# Substitutions in a nanobody against the Rubisco small chain

The target was a bacterial ribulose bisphosphate carboxylase (Rubisco) small chain.

Target sequence: MELRTVQQGTFAFLPPLTDEQIRDQLQWILDQGYVVSVEYTDDPSPRNLFWRMWGLPMFDVKDAAAVWLEFEACRKAFPDQYIKINGYDPIRQGQAVSFVAHWPDAGR

Starting nanobody (VHH), numbered sequentially along the chain: QVQLQESGGGLVQPGGSLRLSCAASGFTFMISWMSWVRQAPGEGREWVSTILLGGGPKYYADSVKGRFTIARDNVKNTLYLLMDSLKSDDTAVYYCARVDASNGFFVYWGQGTQVTVSS

All structures and effects on binding described here were computed predictions, not measurements.

## N103D

Binder N103, in CDR3, shared a backbone hydrogen bond with target T10. The predicted effect of aspartate was negative, and the starting design remained the parent sequence. The candidate could not be placed reliably on the target. Since the two side chains are similar in shape, the added charge may have been responsible.

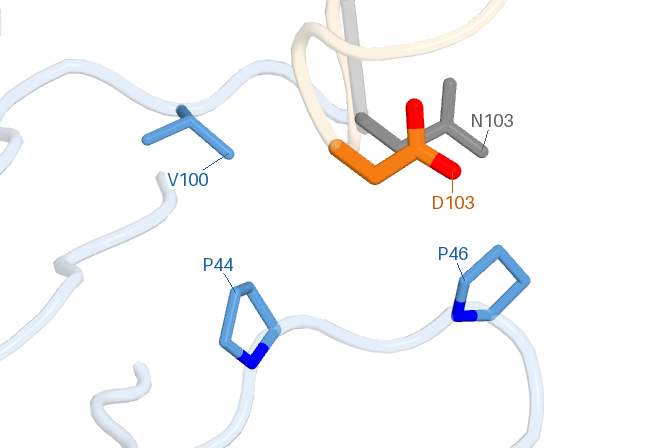
N103D near target P44, P46 and V100, with the old side chain gray, the new one orange and target residues blue. Each close-up shows one of several predicted models, with close polar atoms joined by dashes; the text counts only contacts that most of the models share.

## L52H+S102N

Binder L52 in CDR2 rested against target Q25, and S102 in CDR3 against target S98. Together the substitutions were expected to hurt badly. No dependable complex emerged, so contacts could not show which was at fault.

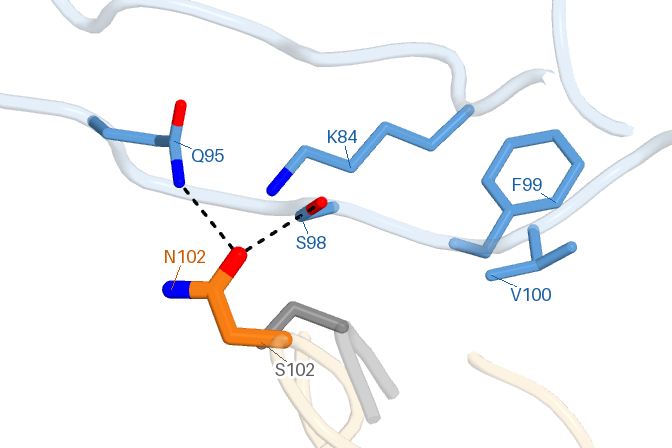
S102N among target K84, Q95, S98, F99 and V100.

## L53V

In CDR2, L53 lay against target Q25, W28 and V97, with a hydrogen bond from its backbone to Q25. Valine had a negative predicted effect. Its placement was uncertain, but a shorter, beta-branched side chain may span the gap between the target's helix and strand less well.

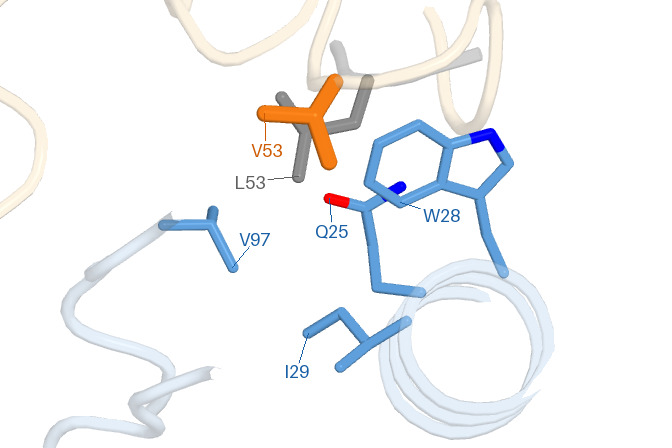
L53V beside target Q25, W28, I29 and V97.

## S102L+N103L

Binder S102 touched target S98, while N103 bonded to the backbone of target T10. The predicted effect of two leucines was neutral, and neither was kept. L102 reached target S98 and F99, and L103 met target Q8 and P46. Binder F105 lost target Q8, G9 and P46, so gains and losses may have cancelled.

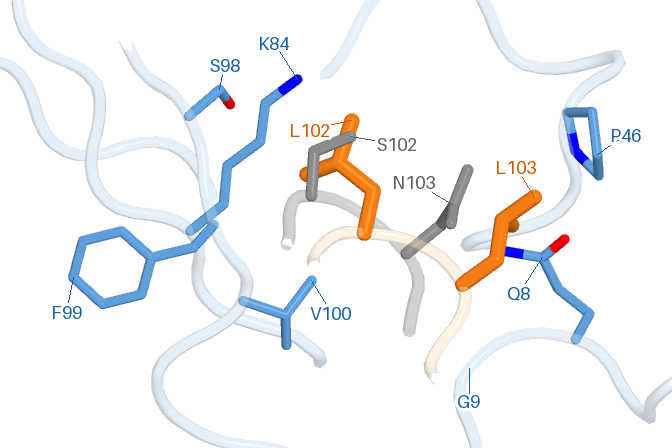
S102L+N103L with target residues including Q8, P46, S98 and F99.

## Y59R+G104S

Y59 in CDR2 covered target L14, P15, L17 and Q21, hydrogen bonding to the last; G104 in CDR3 grazed target Q8 to F11 and F13. The pair was expected to make little difference and was dropped. The binder shifted, and R59 bonded to the backbone of target P15 and P16. Lost CDR3 contacts with target Q8, T10 and P46 perhaps offset those bonds.

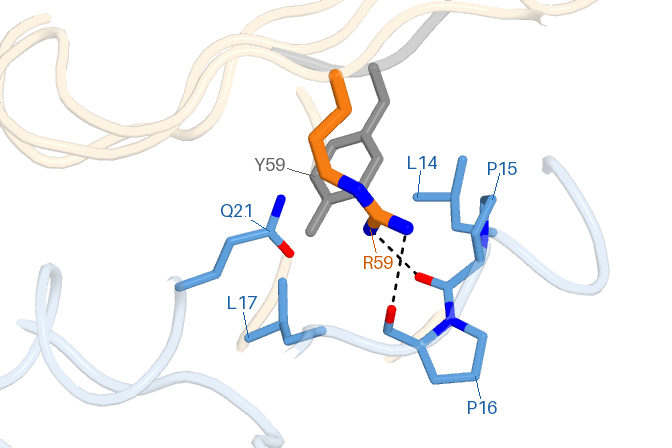
Y59R alongside target L14, P15, P16, L17 and Q21.

## I31N+N103I

I31 in CDR1 leaned on target W28, and binder N103 held its backbone bond to target T10. The predicted effect was strongly positive, and this candidate became the parent sequence. N31 hydrogen bonded to target Y34 and packed against it and V97, while I103 exchanged the backbone bond for contact with target P46. An amide suits a tyrosine hydroxyl, and isoleucine suits a proline ring, so either or both could have contributed.

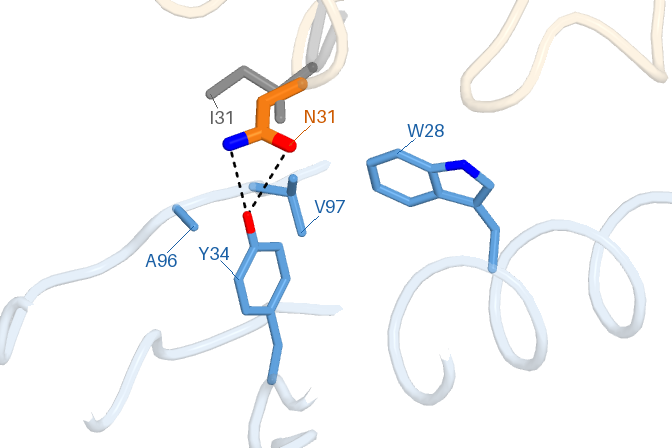
I31N near target W28, Y34, A96 and V97.

## F105E

In the new parent sequence, F105 of CDR3 only brushed target Q7 and Q8. Glutamate was expected to help and was carried forward. E105 settled against target G9. A polar side chain probably suited this glutamine-containing loop better than a poorly engaged aromatic ring.

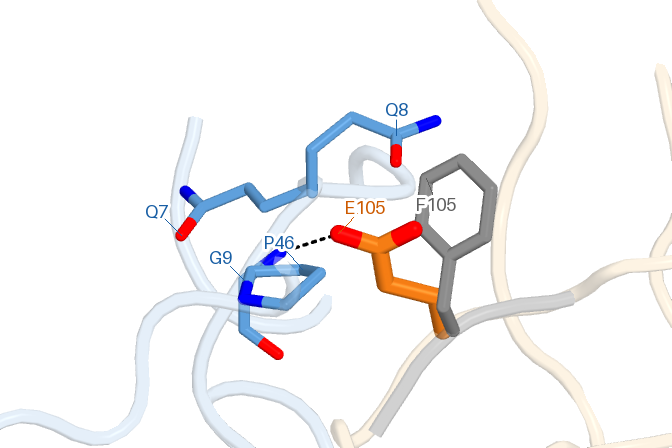
F105E with target Q7, Q8, G9 and P46.

## Y59D+A101M

Binder Y59 touched target L14 and P15 and bonded to Q21. A101 in CDR3 sat against target F11 and F99, its backbone paired with that of target V100. The predicted effect was negligible, leaving the parent sequence unchanged. M101 additionally reached target F13, L14 and W103, whereas D59 kept only target P15. Fuller packing at one site may have balanced losses at the other.

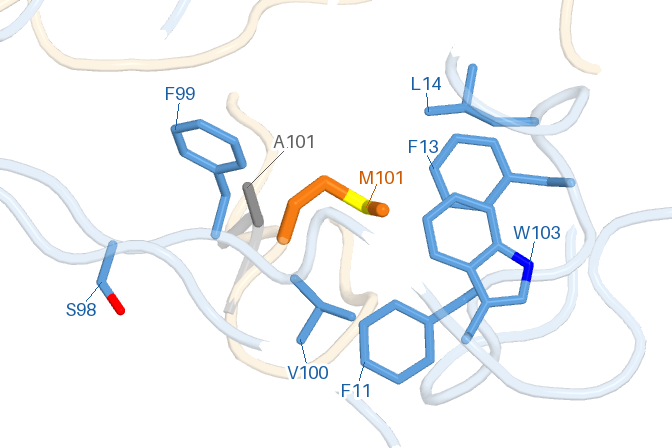
A101M among target residues including F11, F13, L14, F99 and W103.

## A101Y+F106D

Binder A101 adjoined target F11 and F99, and F106 in CDR3 lay on target V6 and F13. This combination had a large negative predicted effect. In a displaced complex, Y101 lacked the backbone bond to target V100, and D106 merely skimmed target Q8. Tyrosine may have been too bulky, and aspartate was probably a poor partner for the hydrophobic patch.

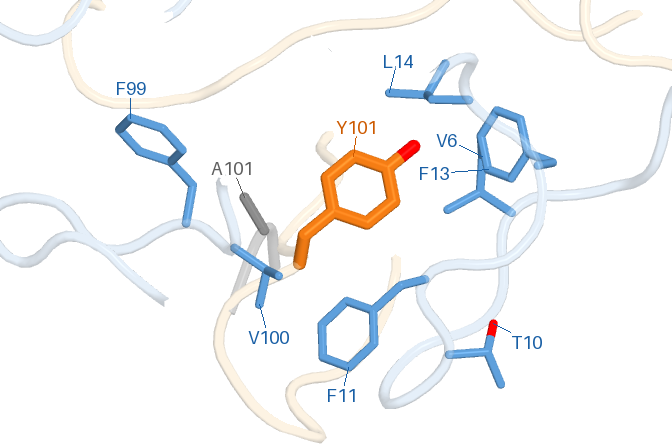
A101Y with target residues including F11, L14, F99 and V100.

## A101T

Here binder A101, with its packing against target F11 and F99 and its bond to V100, was replaced alone. Threonine was expected to hurt. It preserved those contacts and added a hydrogen bond to the backbone of target S98, although binder S102 stopped packing there. The contacts did not clearly explain the result; an extra hydrogen bond guaranteed nothing.

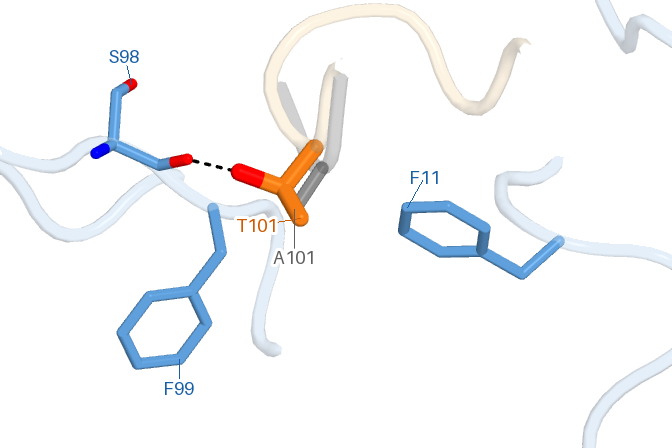
A101T beside target F11, S98 and F99.

## D100G+S102F

Binder D100 had no consistent target contact, while S102 touched target S98 and paired with its backbone. The predicted effect was negative. The binder moved, F102 met target F11, P44, Y82 and V100, and binder A101 lost target F99. The large ring may have drawn CDR3 out of register with the strand, or glycine may have loosened the loop.

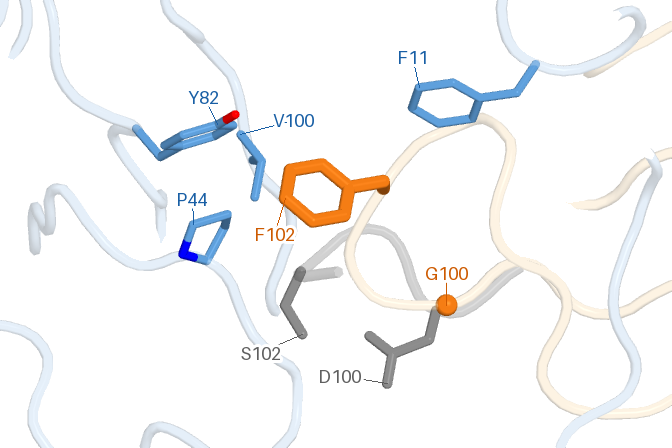
D100G+S102F near target F11, P44, Y82 and V100, with the old binder superimposed on the new pose.

## N31T+I103R

Binder N31 bonded to target Y34 and also touched A96 and V97; binder I103 rested on target P46. These substitutions were expected to hurt. T31 bonded to the backbone of target A96 instead, and R103 left P46 for a backbone bond with target G9. Losing either the tyrosine bond or the proline packing could have been the cause.

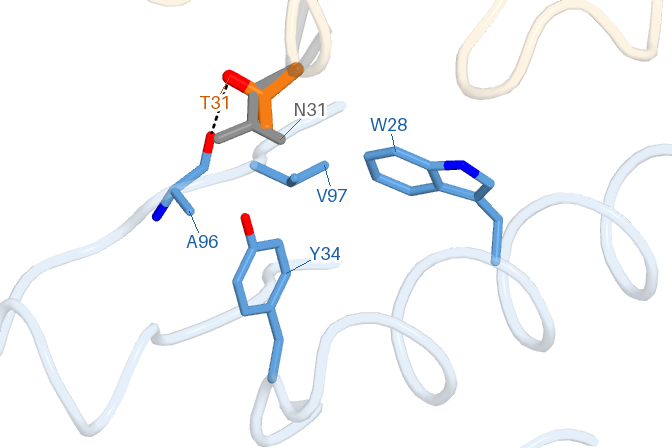
N31T with target W28, Y34, A96 and V97.

## L53V+G54P

Binder L53 bridged target Q25, W28 and V97, while its neighbour G54 scarcely reached W28. A strongly negative effect was predicted. The candidate had no reliable binding orientation. Valine had already been unfavorable alone, and proline may have added strain by restricting the CDR2 backbone.

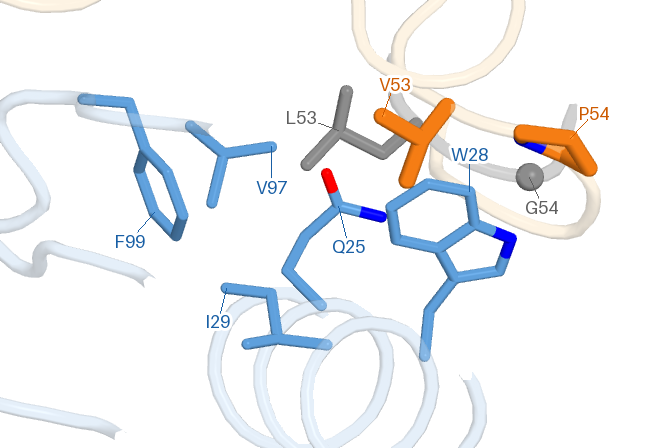
L53V+G54P superimposed on the earlier design's pose, near target Q25, W28, I29, V97 and F99.

## D100G+S102D

Binder D100 lacked a steady partner on the target, and S102 was paired with target S98. This candidate was expected to hurt considerably. D102 formed a salt bridge with target K84 and a backbone hydrogen bond to T10, but the binder shifted and its W33, W47 and P57 each lost a contact. The salt bridge apparently could not compensate, although D100G, shared with the earlier phenylalanine candidate, might also have been responsible.

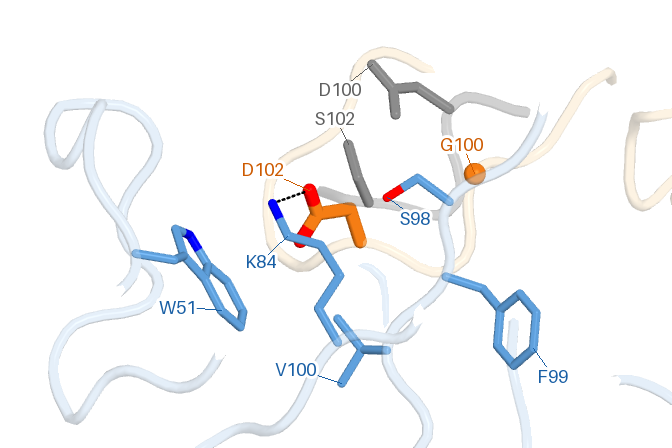
D100G+S102D among target W51, K84, S98, F99 and V100.

## G54P+A101L

Binder G54 lay at the edge of target W28, and A101 contacted target F11, F99 and V100. The predicted effect was sharply negative. There was no trustworthy complex to inspect. Both candidates containing G54P behaved this way, which cast suspicion on proline without clearing leucine.

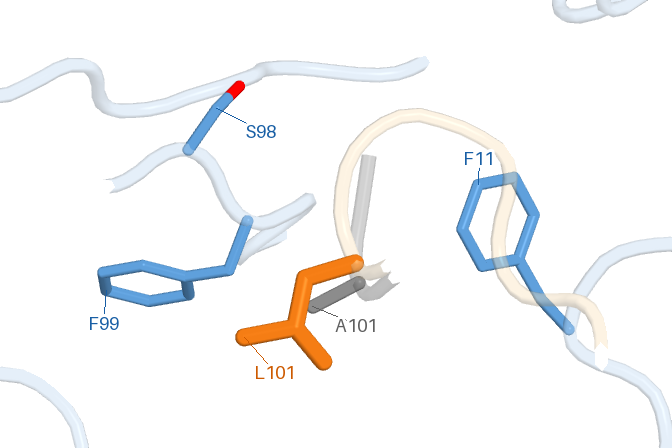
A101L next to target F11, S98 and F99.

## L53P+G104N

Binder L53 packed against target Q25, W28 and V97 and bonded to Q25 through its backbone; G104 lightly touched the target loop around G9. The pair was expected to hurt. P53 retained only target W28, and N104 made just glancing contact with target Q8 and F11. Proline has neither a backbone NH nor leucine's reach, which plausibly explained the lost contacts.

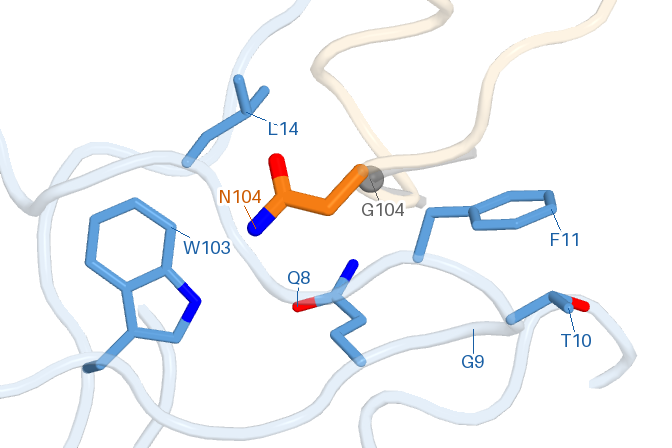
G104N with target residues including Q8, G9, T10 and F11.

## Y59E+A101H

Binder Y59 contacted target L14, P15 and Q21, while A101 engaged target F11, F99 and V100. The predicted effect was positive, and both substitutions entered the parent sequence. E59 preserved the packing and the Q21 hydrogen bond, unlike the shorter aspartate. H101 added target F13 and W103 and a second hydrogen bond to the target V100 backbone. Nearby, binder G104 and F106 gained hydrogen bonds to target G9 and Q8, respectively. The pair probably benefited from filling the aromatic pocket while keeping the contacts at position 59.

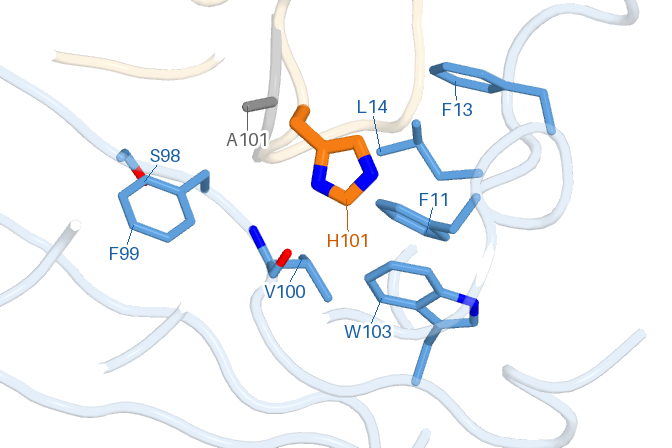
A101H among target residues including F11, F13, F99, V100 and W103.

## L53I+F106T

Binder L53 now touched target Q25, W28, V97 and F99, and F106 covered target V6, Q8 and F13. The substitutions were expected to hurt severely and were not kept. The binder moved; I53 retained most contacts, trading target F99 for I29, but T106 held none steadily. Binder framework residues V37 and R45 also lost interactions with target V6. This suggested that removing the aromatic ring was costly, although neither substitution was tested alone.

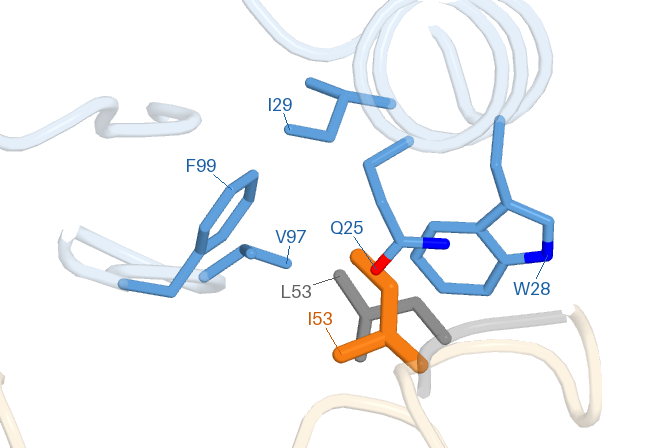
L53I beside target Q25, W28, I29, V97 and F99.

## I31N+Y59E+A101H+N103I+F105E

The best candidate overall carried these five substitutions. Its modelled interface was confident, and its predicted binding was far better than that of the starting design.

Final sequence: QVQLQESGGGLVQPGGSLRLSCAASGFTFMNSWMSWVRQAPGEGREWVSTILLGGGPKEYADSVKGRFTIARDNVKNTLYLLMDSLKSDDTAVYYCARVDHSIGEFVYWGQGTQVTVSS

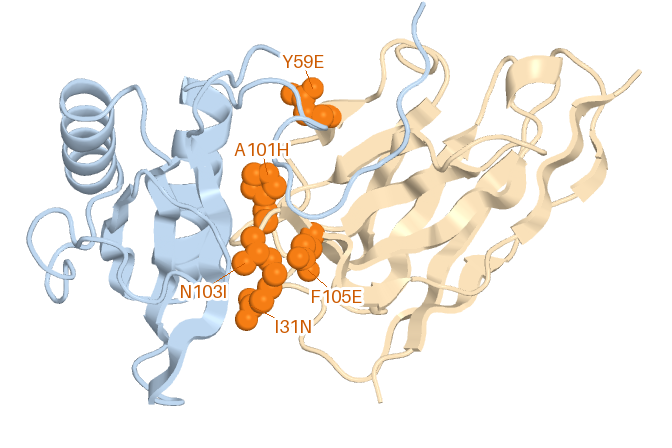
The whole final complex, with the target pale blue, the binder pale orange and side chains that differ from the start as orange spheres.

## What the predictions favored

The predictions favored a CDR3 that combined backbone hydrogen bonds with packing against the target's aromatic residues. At binder position 101, histidine fitted among target F11, F13, F99 and W103 while bonding to V100. The preferred loop also had a small serine at 102 beside target S98, a hydrophobic isoleucine at 103 on target P46, and phenylalanine at 106 over target V6 and F13. Glutamate was preferred to phenylalanine at 105, the only gain traced to a single substitution.

Elsewhere, the favored binder had leucine at 53 between target Q25, W28 and V97, an amide at 31 for target Y34, and a side chain at 59 long enough to bond with target Q21, although that position appeared tolerant. Binder W33 and W47, never varied, supplied aromatic packing around target L14.

The predictions argued against valine at 53, threonine at 101 and aspartate at 103 individually. With less certainty, because the evidence came from pairs, they also disfavored proline at 53 or 54, glycine at 100, and small polar residues at 106. New hydrogen bonds or salt bridges brought no predicted benefit when the binder shifted and gave up established contacts.